The starting design is a nanobody that lies against a mostly helical surface of a putative bacterial oxidoreductase, engaging it with all three CDRs and part of its framework.

Target sequence: MFDINVFGVIRVTNAVLPVMRAQQSGRIVNLSSIVGLMPQPYMAIYSSTKFAIEGYSESLDHELREYGVRVLLVEPAWTSTAFEANALPVDRPIPAYEARRAGFAQYMAGAVSEGDAPAAVARQVVAAATDRRPRLRYPVGRTAGVAVMRRLAPAGVFDRQLRRANNLPA

Starting nanobody: QVQLVETGGGLVQPGGSLRLSCTASGFDISRGIWTWYRQAPGKQRELVAVIIASVDAPNYTDSVRGRFTISRDNTKNMVYLQMNSLKPEDTAVYYCNVILHRSWGQGTQVTVSS

Structure prediction before any mutation:
């Protein structure tokens, strides 16, 4: 997962940066996720890859701005395609986690059914690519509210809301 | 089971006001993080306002700051969106939700037209 989702992005970025620096212009639009702003229980590796893309992109955006180059983020919420493509099979079931995995599966089924359409994601990609004064982050749908929560909510409030949403014990 | 019901929408002229209401059965509005989103025709749902109940701290998108006010009434278990100085671009279906809750209510239609 990290090789494709993180190092793949880094390799492609490294390939194009010399050209963009030389031309003093360019935009790299990286796909992150709502789980790059809040970790999702039972998706620790996937969440970690999206946190890595968030940190990588923001760091690089600061470094490249003097060259007229931007590294921007599109942050979709839940999509059926992204969930199916990034769902990890259970390699070694842990019996103590079985009830919690059932609760997670139920949460994810609902989140996927109410997820963002691909067209919504595409609109934010176009906005990132074409805005005259681009923002670093382009949240899609409900991710905008999660971004506010992550930034402003006290840690205890954030913890409780995340646990409630995933049917975890208080 | 959580059930979200939005009311208070309607047809209004530019410059007018509306107050939207949200009831949430199965949740205690005094706790949690409450949001309003809106969806205009042909567009995707966008954030309008957030209130973090524990610190009574509202936050707004730039397009509505100074015109809209999110608030709550814990005795009635209700969340509100007071919308003043309405503009045609505010035309949308408005939805309330608690943060991270995956389902949406029916929403309430707001139409601003001259």
């Amino acid at each position: 997962m990290f090789d494709i989702n993180v190092f793949g992005v880094i390799r492609v970025t490294n390939a194009v940066l010399p050209v963009m620096r030389a031309q003093q212009s360019g935009r790299i639009v990286n796909l992150s996720s709502i789980v790059g702003l809040m970790p999702q229980p039972y998706m620790a590796i996937y969440s970690s890859t999206k946190f890595a893309i968030e940190g990588y992109s923001e760091s690089l955006d600061h470094e490249l701005r003097e060259y007229g180059v931007r590294v921007l983020l599109v942050e979709p919420a839940w999509t059926s395609t992204a969930f199916e493509a990034n769902a990890l099979p259970v390699d070694r079931p842990i019996p103590a986690y079985e009830a919690r995995r059932a609760g997670f599966a139920q949460y994810m089924a609902g989140a996927v059914s109410e997820g963002d359409a691909p067209a919504a994601v595409a609109r934010q990609v176009v906005a990132a690519a074409t805005d005259r004064r681009p923002r670093l982050r382009y949240p899609v749908g409900r991710t905008a509210g999660v971004a506010v929560m992550r930034r402003l909510a006290p840690a205890g409030v954030f913890d409780r809301q995340l646990r409630r949403a995933n049917n975890l014990p208080a | 089971q959580v059930q979200l019901v939005e009311t208070g929408g309607g047809l209004v002229q530019p410059g007018g006001s509306l107050r939207l209401s949200c009831t949430a059965s199965g949740f205690d509005i005094s706790r949690g993080i409450w949001t309003w989103y809106r969806q205009a025709p042909g567009k995707q749902r966008e954030l309008v306002a957030v209130i973090i109940a524990s610190v009574d701290a509202p936050n707004y998108t730039d397009s509505v700051r100074g015109r809209f006010t999110i608030s709550r009434d814990n005795t009635k278990n209700m969340v509100y969106l007071q919308m003043n100085s309405l503009k045609p671009e505010d035309t949308a279906v408005y939805y309330c939700n608690v943060i991270l809750h995956r389902s949406w209510g029916q929403g309430t239609q707001v139409t601003v037209s001259s």

All structures and outcomes described here are predicted by computation, and none comes from an experiment. Residues are numbered sequentially along each chain, not by an antibody scheme.

In CDR3, I99 rests against target G145, V146, M149 and Q161, while L100 reaches among target M38, M149, L162 and A165. The loop's backbone and framework Y37 hydrogen-bond to target R142. CDR2 covers a nonpolar stretch of the target from V148 to P154, and CDR1 lies toward the target's R160 and R164. Each variant is made from the best design so far, called the parent.

The first variant, L100->V in CDR3, underperforms the parent by a wide margin in silico. Leucine reaches into a hydrophobic group of target side chains, and valine is shorter and branches next to the backbone. Lost reach is a plausible cause, but the variant's placement is too uncertain to read contacts from.

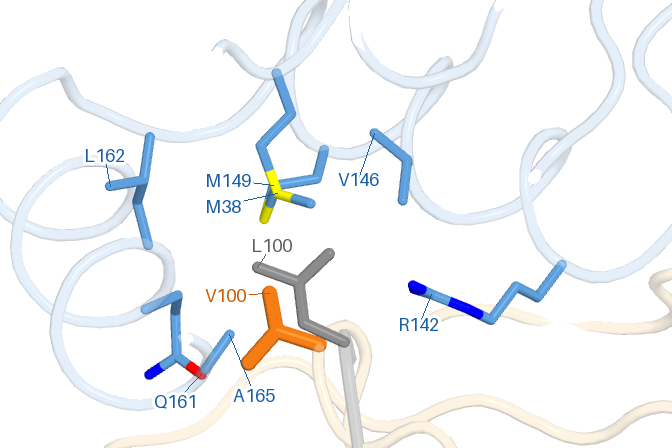
L100->V near target M38, M149, L162 and A165, with the old side chain in gray, the new one in orange and target residues in blue. Here and below, any dashes link polar atoms that lie close in one sampled model; the text follows the consensus of the predictions, so the two can differ.

With F27->W in CDR1, the predicted effect is neutral. Either ring lies against target R164, and the larger indole finds no new partner. The parent keeps its phenylalanine.

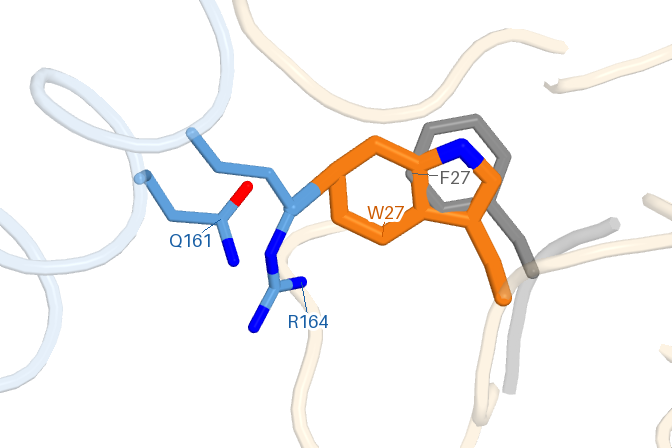
F27->W beside target Q161 and R164.

For I99->L in CDR3, the predicted effect is negative. Isoleucine fits against the target helix at G145, V146 and M149, and also meets target Q161. Leucine has the same volume but branches differently, which suggests that shape matters here, although no reliable bound arrangement emerges to confirm it. Isoleucine stays.

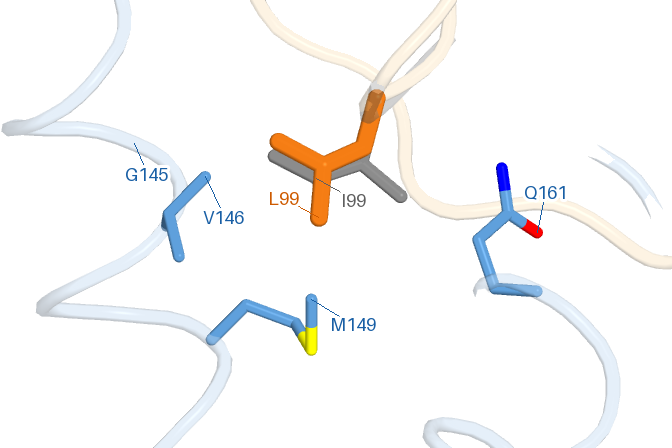
I99->L with target G145, V146, M149 and Q161.

The variant R31->T + S54->E, spanning CDR1 and CDR2, strongly outperforms the parent in silico. Binder R31 places a positive charge near target R160, whereas threonine is neutral and has no lasting contact. Binder S54 only grazes target P154 and V157, while glutamate lies along V157 and forms a salt bridge with R160. Binder I99 also gains a backbone hydrogen bond to target R164. Trading repulsion for attraction is the likely explanation, though neither edit is tested alone. Both are carried forward.

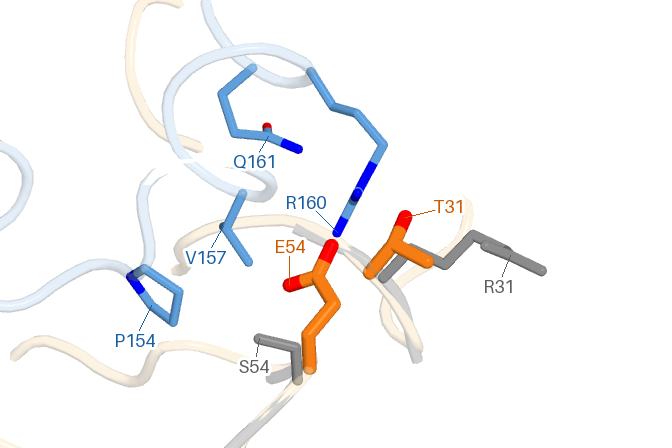
R31->T + S54->E around target P154, V157, R160 and Q161.

G32->S in CDR1 leaves the prediction essentially unchanged. Glycine just brushes target Q161, while serine hydrogen-bonds to target R164, and the neighbouring binder T31 gains hydrogen bonds to both. However, the backbone bond from binder I99 to R164 disappears, so the gains and the loss may cancel. The edit is not kept.

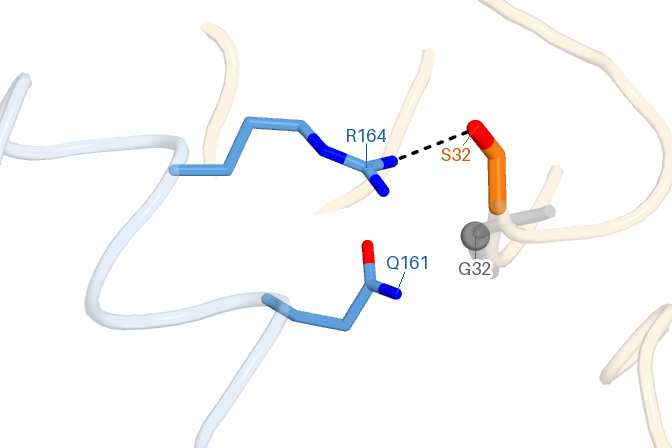
G32->S next to target Q161 and R164.

R102->P in CDR3 has a positive predicted effect. In this parent, the arginine leans on target G110, whereas proline sits against target Y107, G110 and A111 and preserves the backbone hydrogen bond to target R142. A compact ring probably suits this patch of aromatic and small residues, and it may also stiffen the loop. This variant becomes the parent.

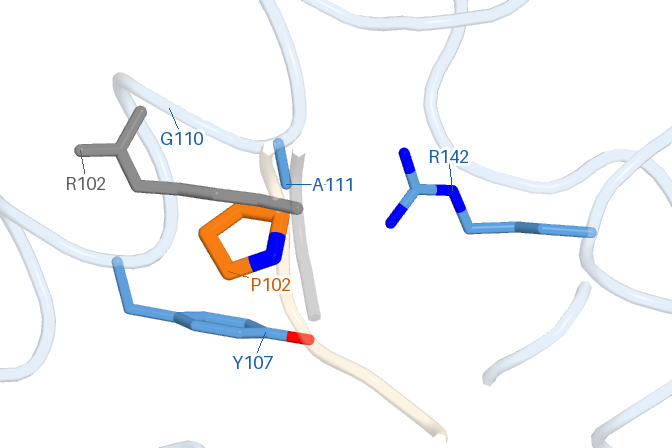
R102->P with target Y107, G110, A111 and R142.

Tried on the parent that now carries proline, G32->S makes no appreciable difference in silico. Serine again bonds to target R164, and binder T31 makes backbone bonds to target Q161 and R164. Meanwhile, binder V98 and I99 lose their hold on R164. The arginine seems simply to exchange partners, and glycine is retained.

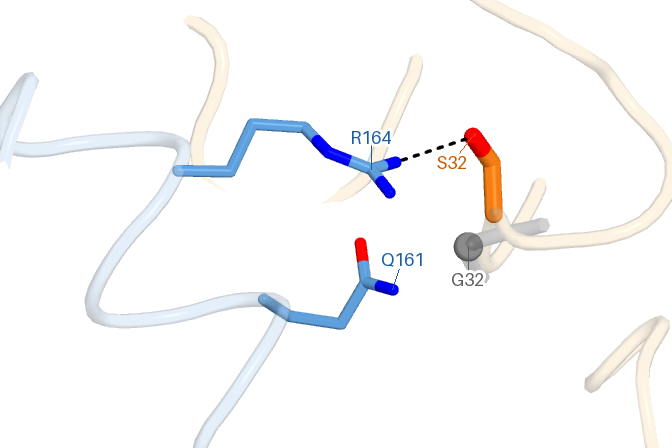
G32->S shown with target Q161 and R164.

The CDR3 variant L100->F underperforms in silico. Phenylalanine keeps the leucine's contacts, including a backbone hydrogen bond to target Y107, and adds target V146, F158 and Q161. Elsewhere, binder I33 loses target Q161, and binder V98 and I99 lose target R164. The bulkier ring may be accommodated at its neighbours' expense, so leucine remains.

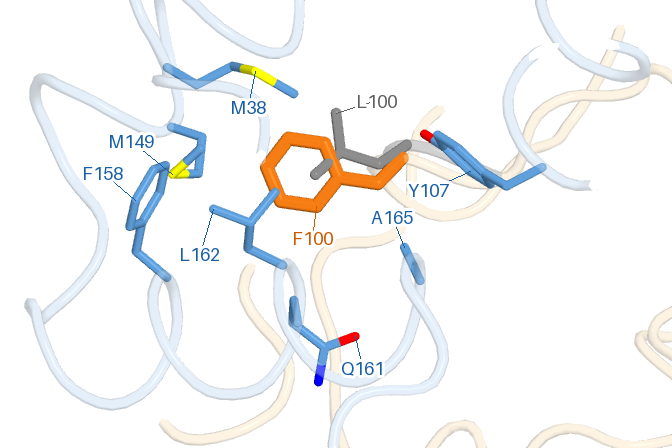
L100->F among target M38, M149, F158, Q161, L162 and A165.

V98->A, also in CDR3, comes out about level with the parent in the prediction. Valine touches target R164, alanine has no stable partner, and the backbone bond from binder I99 to R164 goes as well. Those contacts therefore look dispensable, and their loss is unlikely to explain the phenylalanine result by itself. The parent is unchanged.

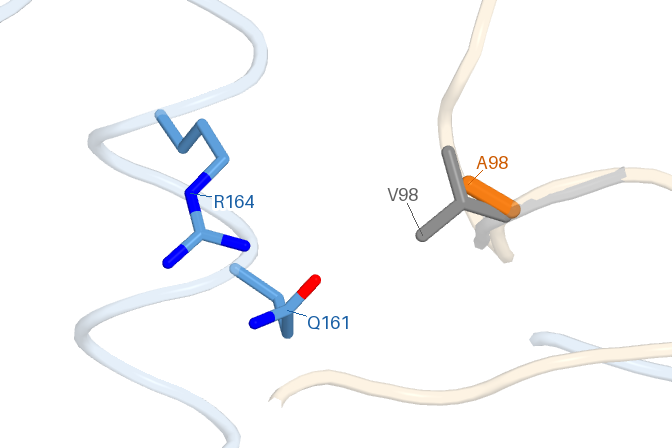
V98->A near target Q161 and R164.

The predicted effect of N59->L in CDR2 is strongly negative. Asparagine lies against target V148 and L152, while leucine keeps only L152. One might expect leucine to suit such nonpolar neighbours, and the lost contact hardly accounts for so large a drop. Asparagine stays, for reasons the contacts leave largely unexplained.

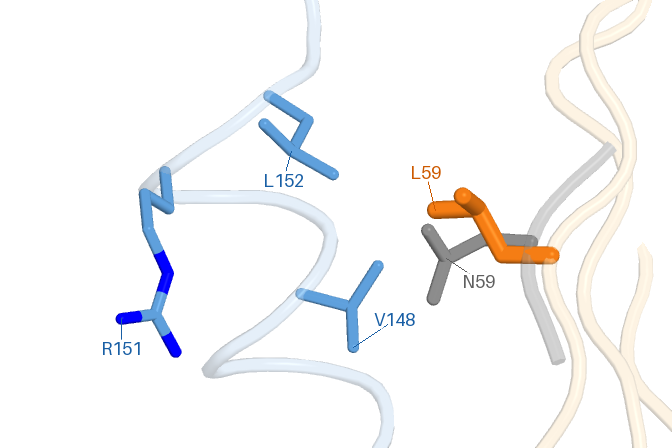
N59->L alongside target V148, R151 and L152.

On the current parent, L100->V underperforms severely in silico. Valine retains target M38 and A165 and the backbone bond to target Y107, but no longer reaches target M149 or L162. Binder V98 and I99 also let go of target R164. This supports the idea that valine is too short for the hydrophobic site, and the edit is dropped.

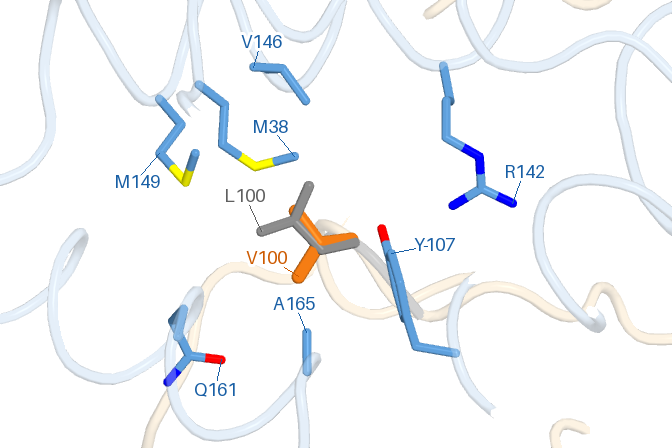
L100->V with target M38, Y107, M149 and A165.

Together, V98->G + I99->M have a negative predicted effect. Glycine gives up target R164, and methionine keeps target M149 while losing G145, V146, Q161 and the backbone bond to R164. Binder W104 picks up target E114. A poorer fit against the helix and a more flexible CDR3 could both contribute, and the pair cannot separate them. Neither edit is kept.

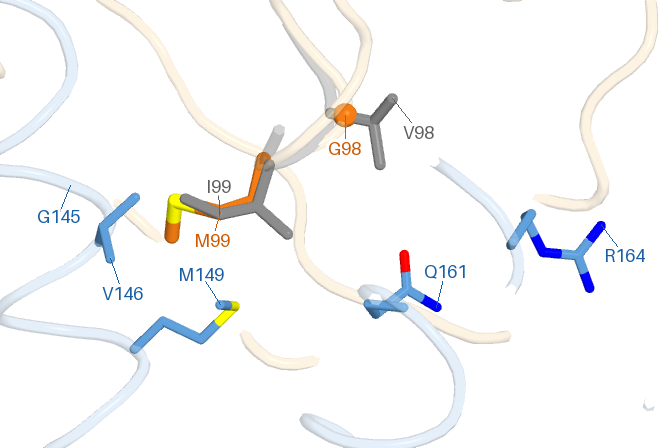
V98->G + I99->M beside target G145, V146, M149, Q161 and R164.

Another CDR3 pair, L100->I + S103->R, underperforms the parent in silico. Isoleucine holds target M38, L162 and A165 but misses M149, and binder V98 and I99 lose target R164. Where serine only skims target E114, arginine lies against target G110 and E114 and hydrogen-bonds to S113. The result would fit a site that disfavors branching next to the backbone, as the valine variants suggest, but the arginine could share the blame. The parent stands.

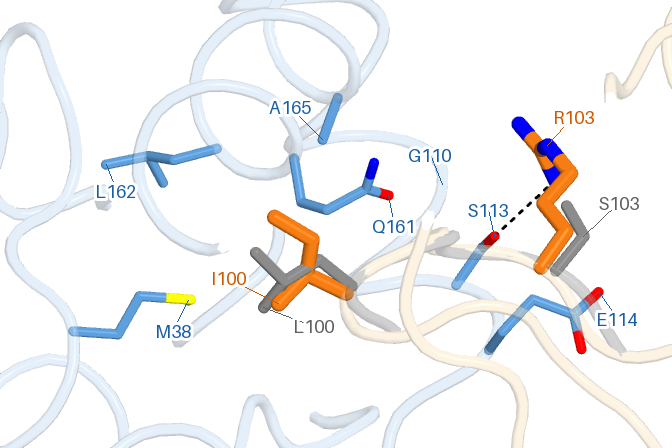
L100->I + S103->R with target M38, G110, S113, E114, L162 and A165.

In CDR1, the predicted effect of I33->M is negative. Isoleucine touches target M149, V157 and Q161, whereas methionine keeps M149 and turns toward target G145 and V148. Binder V50 loses its own contact with V148, while binder S103 gains target E114. The longer chain may intrude on surface that CDR2 already covers, and it is not carried forward.

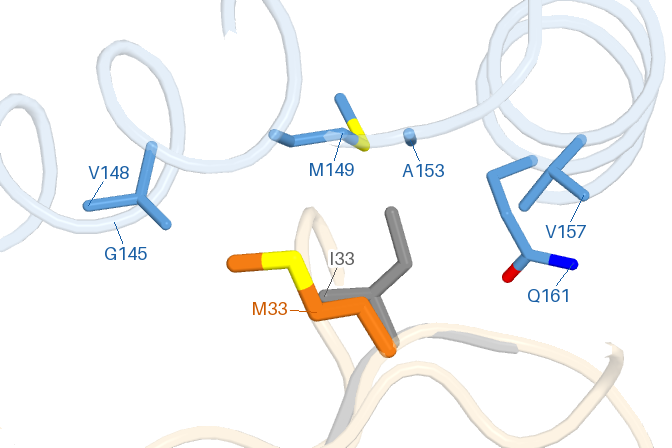
I33->M among target G145, V148, M149, V157 and Q161.

At the same position, I33->V outperforms the parent in silico. Valine keeps only target M149, giving up V157 and Q161, and binder L100 gains target V146. A smaller side chain here may let CDR3 settle more closely, though the contacts explain the gain only in part. The edit is kept.

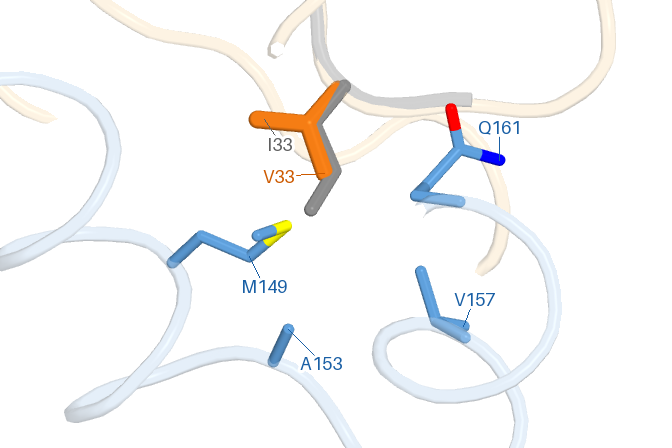
I33->V near target M149, A153, V157 and Q161.

The best design overall carries R31->T + I33->V + S54->E + R102->P. It far outperforms the starting nanobody in silico, and its interface is predicted with confidence.

Final nanobody: QVQLVETGGGLVQPGGSLRLSCTASGFDISTGVWTWYRQAPGKQRELVAVIIAEVDAPNYTDSVRGRFTISRDNTKNMVYLQMNSLKPEDTAVYYCNVILHPSWGQGTQVTVSS

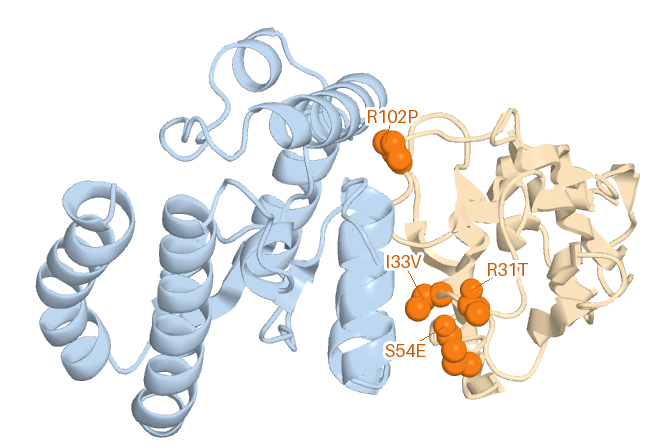
The whole final complex, with the target in pale blue, the binder in pale orange and side chains that differ from the start as orange spheres.

Against this target, the predictions favor a closely fitted hydrophobic centre in CDR3: isoleucine at binder position 99 against the target helix bearing G145, V146 and M149, and leucine at binder position 100 beside target M38, L162 and A165. Around that centre, they favor compact binder residues, with valine at 33 on target M149 and proline at 102 on target Y107, G110 and A111. Near target R160, the preferred combination is an acidic residue at binder position 54 with a neutral one at 31. Binder N59 is worth preserving, and the best design retains the hydrogen bonds from framework Y37 and the CDR3 backbone to target R142.

The predictions are largely indifferent to a bigger ring or extra hydrogen bonds around target R164. They argue against shortening or enlarging binder L100, reshaping I99, lengthening the side chain at 33, or putting leucine at 59 merely because the facing surface is nonpolar.